The target is 3-oxoadipate enol-lactonase 2 from Alphaproteobacteria: MKKGYINSSTYFEANINSYDVTNIFIHGVGLNQTMWSDQKKYFKKKSTVFYDLLNHGKTMKKYNTINFRDFNNQLIELIDHLKIKRFNLIGFSLGALIAQHFAANFSNKINKLIIIASVFDRSREQKLKVKKRYEKSLSGKSISDDSIKRWFNLNYLNKNPLVYKFFFNILKNNNPKDFLPAYKLFVESDNYKINFLNIKKPTLVITGENDIGSTPRMSLMLSKKIKKSKIYIIKKAKHMGIYEKSKIVNLEIEKFISN

The starting binder is a nanobody, numbered sequentially rather than by an antibody scheme: QVQLQESGGGLVQAGGSLRLSCAASERTSSIYAVGWFRQAPGREREFLAQILWSYGLTYYAESVKDRTTISRDNAKNTVYLEMNNLNADDTGIYFCAADLNRYISNDDEYDYWGQGTQVTVSS

Predicted complex (target, then binder):
């Protein structure tokens, strides 16, 4: 796996070959590319790219105010540096929103799109809940424990204390000045319209059966906005089904990108 | 190969209700979704409702959502369409269709189609 920086800022890890369509993975808010550890193992023989978003992980460039255009420009710079013209794009949570905005603005660069645990058209109640979490974090109170418990089945966390520790450390190590601008964008994401008619490529929409923030109904309604799309619901999964149920989800992703 | 058989059509009074059945052949575990469509004389086939087989999630055409229910009975391998407050514009042939391919588009790319059942709404 080649590791490096582009333009002295964006951190990436890549295994690129000339005979596969490259698969680019975008992590969620408050995380970094290490959340994809099981995908790195499963797709080790595929052409893959993992990178840290602006304001996250090892990526050096930080913005006090950030929008989806900034994240799209980051991805453009990355693919230009790596000489990737066309690729599959896989996004989780905030990364799923970034992927949707990208696919709508740069459809010719997308081969296939995978949207994991994305919000869509939040109700007023759902908007208030996510805004409250943002305000708690803005006030300096930790949201890490509550987030992890919302992301994973409790039984799974009890049997896998190293998983809890792994994600807790990622969230704990975020600098609030870096994290909060990205979190604000996530909270306000419904205000940023996506022209779904421009998303013309085959699309797989994935969420957990028990994801209360990115619900199965949201995924269904999102898929109805994208002509060439279907949903896959991860049974018994919450928000981090891509991690907790990685074996079955990786198989579904592989089936989709290989067809 | 999936075979689909619609039933429950016939003559219905205006303002009345209907319940159509779509029975699928054995081995329905590969079905992703079942949809209902209708075709009035001289008109194009119109999407009405869809149910995702394994998930039970439903989706309705805007024009009929307030008076239509799609449901399933997994034990009988059967999907139902119920419609209320029928009028003359609801007259037509009603088709069910099954989608096995998880990655085709939402409404128009169903793999298998039933023969259809006639529904006639009288005044």
């Amino acid at each position: 796996m080649k590791k490096g920086y582009i333009n002295s800022s964006t951190y990436f890890e890549a295994n690129i070959n000339s005979y596969d369509v490259t698969n680019i993975f975008i992590h969620g808010v408050g995380l970094n590319q290490t959340m994809w550890s099981d995908q790195k193992k499963y797709f080790k023989k595929k052409s893959t790219v993992f990178y840290d978003l602006l304001n996250h992980g090892k990526t050096m460039k930080k913005y006090n105010t950030i929008n989806f255009r900034d994240f799209n420009n980051q991805l453009i710079e990355l693919i230009d540096h790596l000489k990737i013209k066309r690729f599959n794009l896989i996004g989780f949570s905030l990364g799923a929103l970034i992927a949707q905005h990208f696919a709508a603005n740069f459809s010719n660069k997308i081969n296939k799109l995978i949207i994991i645990a994305s919000v869509f058209d939040r109700s007023r109640e759902q908007k208030l809940k996510v805004k409250k979490r943002y305000e708690k974090s803005l006030s300096g109170k930790s949201i890490s424990d509550d987030s992890i418990k919302r992301w994973f089945n409790l039984n799974y966390l009890n049997k896998n204390p190293l998983v809890y520790k792994f994600f807790f450390n990622i969230l704990k190590n975020n600098n609030p000045k870096d994290f909060l601008p990205a979190y604000k964008l996530f909270v306000e994401s419904d205000n940023y319209k996506i022209n779904f008619l421009n998303i013309k490529k085959p699309t797989l929409v994935i969420t957990g059966e028990n994801d209360i923030g990115s619900t199965p109904r949201m995924s269904l309604m999102l898929s109805k906005k994208i002509k060439k799309s279907k949903i896959y619901i991860i049974k018994k999964a919450k928000h981090m089904g891509i991690y907790e149920k990685s074996k079955i989800v990786n198989l579904e992703i592989e089936k989709f990108i290989s067809n | 190969q999936v075979q689909l058989q619609e039933s429950g059509g016939g003559l219905v009074q205006a303002g009345g209700s209907l319940r159509l059945s779509c029975a699928a052949s054995e081995r329905t575990s590969s079905i992703y979704a079942v949809g209902w469509f209708r075709q009035a004389p001289g008109r194009e086939r119109e999407f009405l409702a869809q149910i995702l087989w394994s998930y039970g999630l439903t989706y309705y055409a805007e024009s009929v959502k307030d008076r239509t229910t799609i449901s399933r009975d997994n034990a009988k391998n059967t999907v139902y369409l119920e419609m209320n407050n029928l009028n003359a514009d609801d007259t037509g042939i009603y088709f069910c269709a099954a989608d096995l391919n998880r990655y085709i588009s939402n409404d128009d790319e169903y793999d298998y189609w039933g023969q259809g059942t006639q529904v006639t709404v009288s005044s």

The site spans the target's helix from P216 to K224, a lysine-rich loop carrying K227 and K228, and the strand from S229 to I233, with F256 nearby. Every structure and outcome we discuss is a computed prediction, with no laboratory measurement behind it.

## Candidate 1: N101G

We begin in the binder's CDR3, where N101 only grazes the target's K230. With N101G, predicted affinity increases.

Glycine makes equally little contact, but the binder's I104 now reaches the target's K228, S229 and F256, while Y103 lets go of F256. Perhaps glycine's flexibility lets the loop settle differently. This becomes the baseline, the design we build on and compare against.

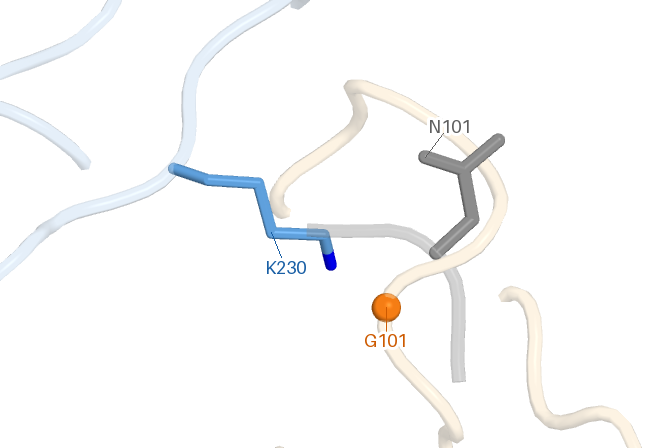
N101G beside the target's K230, with the old side chain gray, the new one orange and target residues blue. These views use one predicted model apiece and draw its polar contacts as dashes; the text goes by what most predictions agree on, which may be fewer bonds.

## Candidate 2: I104V+S105V+D107Q

The binder's I104 rests against the target's P202, K228, S229 and F256. The backbone of S105 hydrogen-bonds to K230, and D107 forms a salt bridge with K227. Mutated together, they score above the baseline.

V104 keeps those partners and adds K230, while V105 makes little contact. Q107 hydrogen-bonds to the target's K224 and S229 and to the backbone of S223, I226 and K227. That network may explain the gain, though we cannot yet divide the credit. All three mutations carry forward.

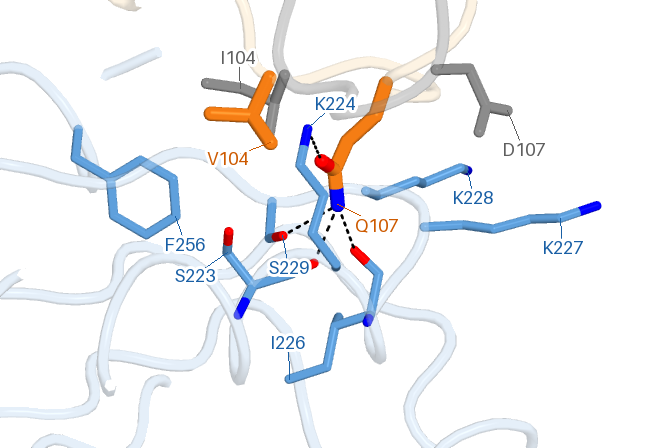
I104V and D107Q with the target's S223, K224, I226, K227, K228, S229 and F256.

## Candidate 3: L52D+T58Q+G101D

Here the binder's L52 touches the target's I231, while the backbones of T58 and G101 hydrogen-bond to R217 and K230, respectively. Predicted binding is greatly reduced.

The model cannot place this binder reliably. A charge against hydrophobic I231 could be costly, as could losing the glycine, but neither is tested alone.

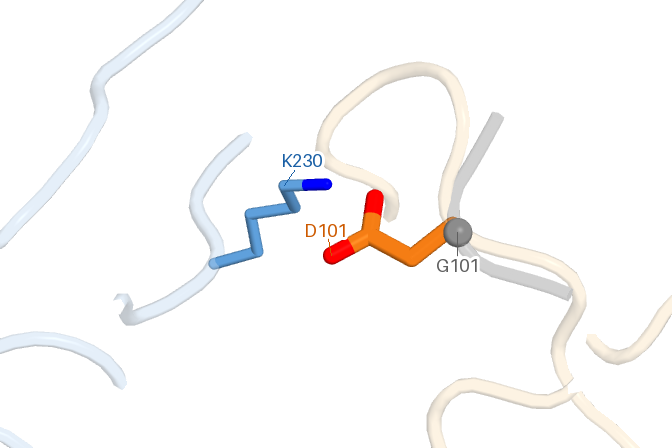
G101D near the target's K230, overlaid on the baseline's pose.

## Candidate 4: Q107D

Now we return position 107 to aspartate, replacing the glutamine that bonds along the target's S223 to S229 stretch. Predicted affinity decreases.

D107 finds no lasting partner, and the binder's V104 loses K230 and F256, although D99 gains a salt bridge with K230. Aspartate is shorter, and its side chain cannot donate hydrogen bonds to backbone carbonyls, which probably matters here. We keep glutamine.

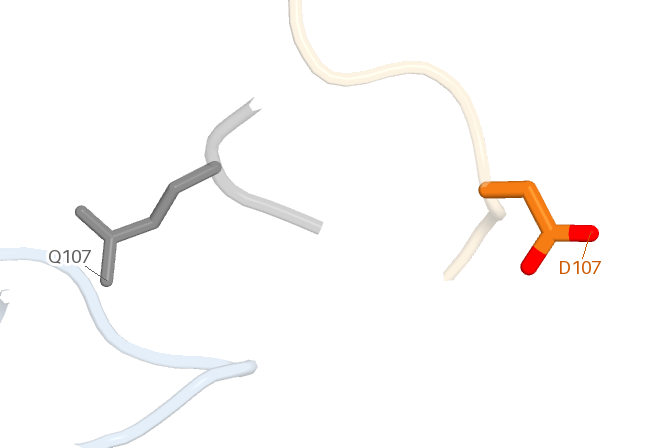
Q107D, with the baseline binder overlaid on the new pose and no target residue close enough to draw.

## Candidate 5: Q50R+L52F+V104Y

The binder's Q50 hydrogen-bonds to the target's K224, L52 contacts I231, and V104 sits among P202, F256 and K228 to K230. This candidate scores far below the baseline.

No trustworthy arrangement emerges. All three replacements are larger, and arginine would bring positive charge toward a lysine, so crowding or repulsion is plausible.

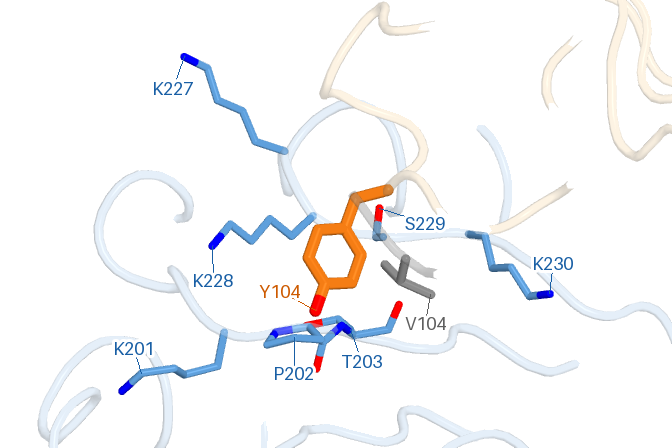
V104Y overlaid on the baseline's pose, among the target's K201 to T203 and K227 to K230.

## Candidate 6: Q107L

This time the binder's Q107, with its bonds to the target's helix end and loop, gives way to leucine. Predicted affinity decreases sharply.

L107 lies against the target's K228, S229 and K230 without hydrogen-bonding. The binder's G101 loses its bond to K230, and V104 loses K228 and S229. Together with the aspartate result, this suggests that the position needs glutamine's amide as well as its reach.

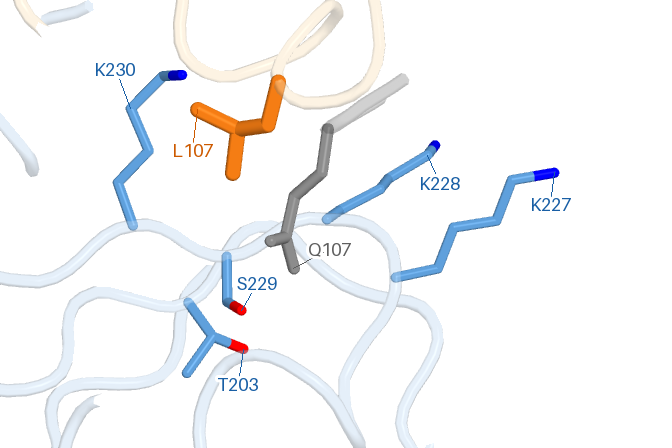
Q107L with the target's T203 and K227 to K230, the baseline binder overlaid on the new pose.

## Candidate 7: Y32A

In the binder's CDR1, Y32 leans on the target's K230 and hydrogen-bonds to the backbone of I231. Trimming it to alanine leaves predicted binding much reduced.

A32 holds no consistent contact, and the binder shifts. Its L52 and Y55 both leave I231, picking up L220 and E209, respectively. The tyrosine seems to position the binder along the strand.

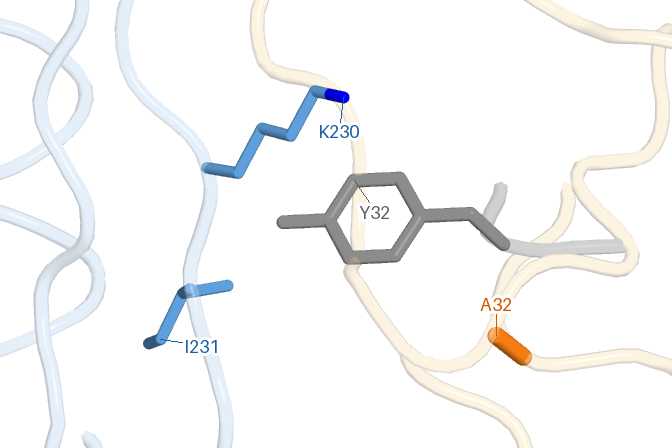
Y32A beside the target's K230 and I231.

## Candidate 8: Y55F+V104I+Q107D

The binder's Y55 covers the target's I231, Y232 and I233 and hydrogen-bonds to the I233 backbone. V104 sits by P202 and F256, and Q107 holds its polar network. The combination scores well below the baseline.

The placement is too uncertain to read contacts from. Q107D is unfavorable alone and probably contributes, but the share of the other two is unknown.

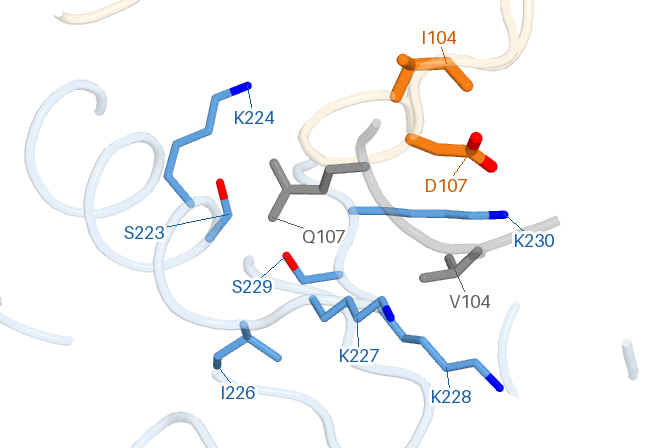
Q107D and V104I with the target's S223, K224 and I226 to K230.

## Candidate 9: Y55F+V105P+Q107D

The same changes to the binder's strand-covering Y55 and hydrogen-bonding Q107 now come with proline at V105, which only brushes the target's K227 to S229. We see a large decrease in predicted affinity.

Again the model settles on no dependable complex. Losing glutamine remains a suspect, and proline may also constrain CDR3.

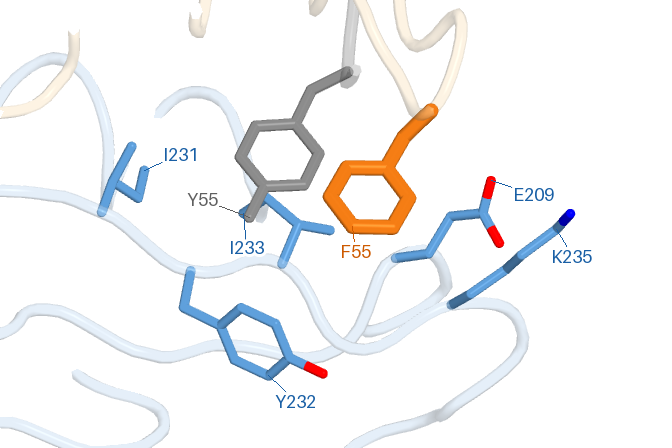
Y55F with the target's E209, I231, Y232, I233 and K235.

## Candidate 10: S54E+V105K+N106D

The binder's S54 has no regular partner, while V105 and N106 skim the target's loop at K227 and K228. With these three mutations, predicted binding is improved.

E54 forms a salt bridge with the target's K235, and D106 forms them with K227 and K228. K105 remains peripheral. Matching acids to lysines is the likely benefit, although no mutation is isolated. This is our new baseline.

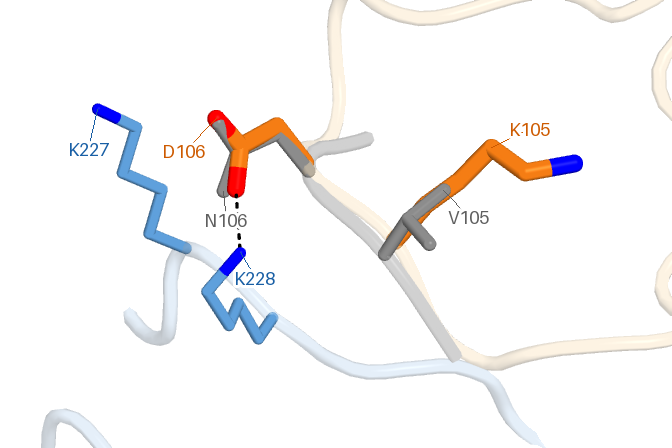
N106D and V105K beside the target's K227 and K228.

## Candidate 11: Y55F

Next, Y55F comes alone, removing the hydroxyl from the binder's ring that lies across the target's I231 to I233. Predicted binding is essentially unchanged.

F55 lacks the hydrogen bond to I233 and instead contacts E209, I233 and K235. That bond appears dispensable in this background, which points suspicion toward the other mutations in candidates 8 and 9. The baseline keeps tyrosine.

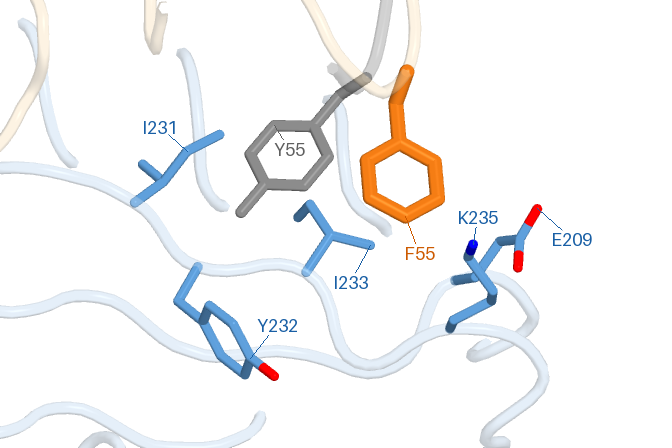
Y55F among the target's E209, I231, Y232, I233 and K235.

## Candidate 12: Y32E+Y59D+Y103R

Three binder tyrosines become charged: Y32 at the target's K230 and I231, Y59 against M221 and K224, and Y103 against N259. The result scores far below the baseline.

The model offers no convincing binding mode. Even near lysines, acids may be poor substitutes for broad aromatic contact. That fits Y32A, though the three effects cannot be separated.

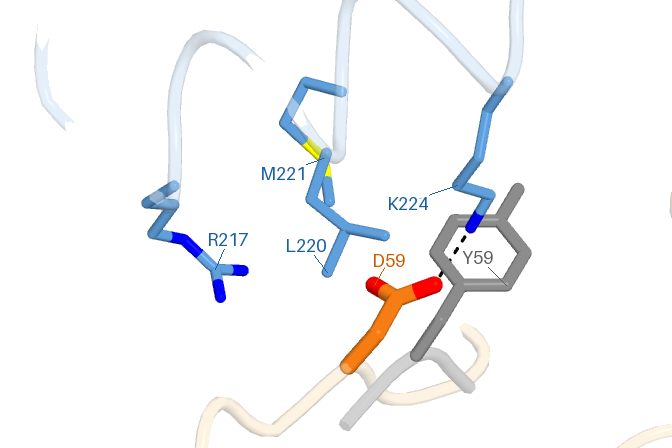
Y59D with the target's R217, L220, M221 and K224.

## Candidate 13: R102Y+V104S+K105P

Within the binder's CDR3, the R102 backbone hydrogen-bonds to the target's N259, V104 nestles between P202, F256 and the strand, and K105 lightly touches the lysine loop. Predicted affinity decreases steeply.

Y102 only glances off K230, and S104 and P105 make no persistent contact. The binder's Y103 moves to P202 and K228, while D106 loses its K228 salt bridge and Q107 its bond to S223. Losing valine's hydrophobic contact, or stiffening the loop with proline, could be responsible.

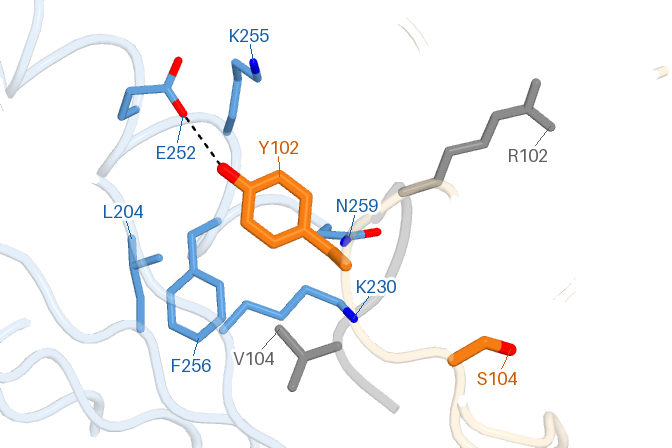
V104S and R102Y with the target's L204, K230, E252, K255, F256 and N259, the baseline binder overlaid on the new pose.

## Candidate 14: Y55M+L57M+D106E

The binder's Y55 lies along the target's I231 to I233, L57 touches P216, and D106 pairs with K227 and K228. Although the replacements look fairly mild, predicted binding is heavily reduced.

There is no reliable structure to explain why. Methionine may not replace a flat ring, or the longer acid may fit the lysines less well.

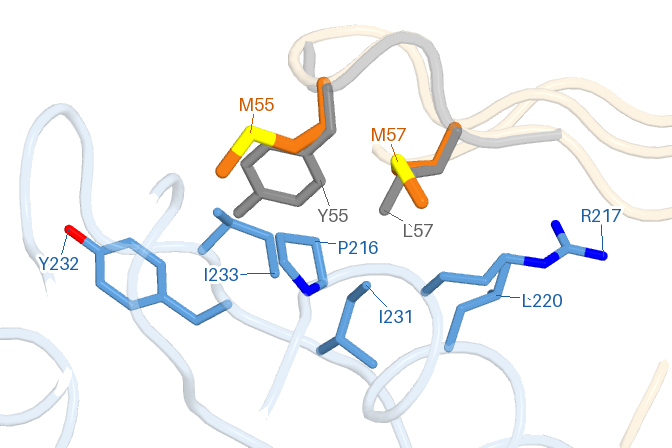
Y55M and L57M overlaid on the baseline's pose, with the target's P216, R217, L220 and I231 to I233.

## Candidate 15: Y55S

Serine keeps a hydroxyl at binder position 55 but removes the ring covering the target's I231, Y232 and I233. This single mutation scores far below the baseline.

The model can no longer dock the binder with confidence. Since phenylalanine is tolerated, the large ring appears to matter more than the hydroxyl.

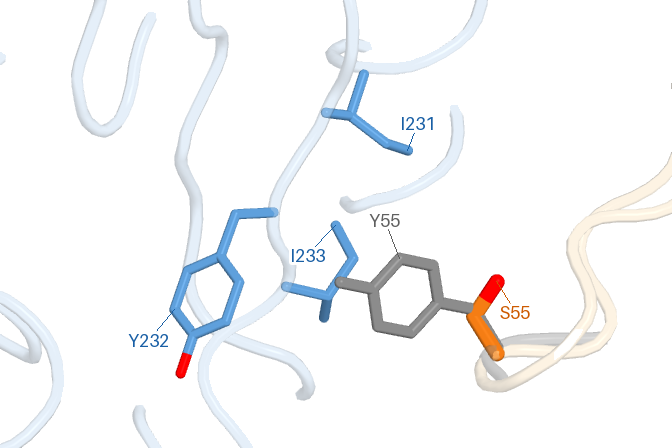
Y55S overlaid on the baseline's pose, beside the target's I231, Y232 and I233.

## What the target asks of a binder

The best design is candidate 10, which scores far above the start and has a confidently predicted interface. Relative to the start, it carries S54E+N101G+I104V+S105K+N106D+D107Q.

Its sequence is: QVQLQESGGGLVQAGGSLRLSCAASERTSSIYAVGWFRQAPGREREFLAQILWEYGLTYYAESVKDRTTISRDNAKNTVYLEMNNLNADDTGIYFCAADLGRYVKDQDEYDYWGQGTQVTVSS

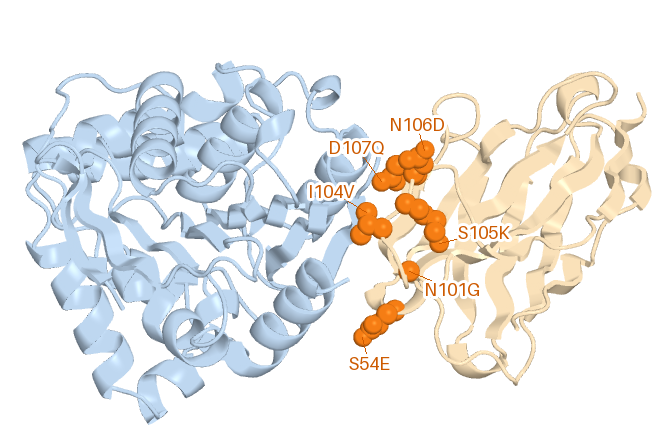
The final complex, with the target pale blue, the binder pale orange and side chains that differ from the start as orange spheres.

The predictions favor aromatic side chains along the target's K230 to I233 strand: tyrosine at binder position 32, and tyrosine or phenylalanine at 55. They favor glutamine at 107, bonding to the helix end and the following loop, and glycine over asparagine at 101.

With evidence only from combined mutations, they also favor a compact hydrophobic residue at 104, near the target's P202 and F256, and acids at 54 and 106, facing K235 and the K227 and K228 pair.

The clearest things to avoid are small side chains at 32 or 55, and aspartate or leucine at 107. Proline at 105, replacing L52, and trading interface tyrosines for charges also warrant caution, though each is seen only in combination. On this lysine-rich surface, added acids are predicted to work best where they leave the aromatic contacts and backbone hydrogen bonds in place.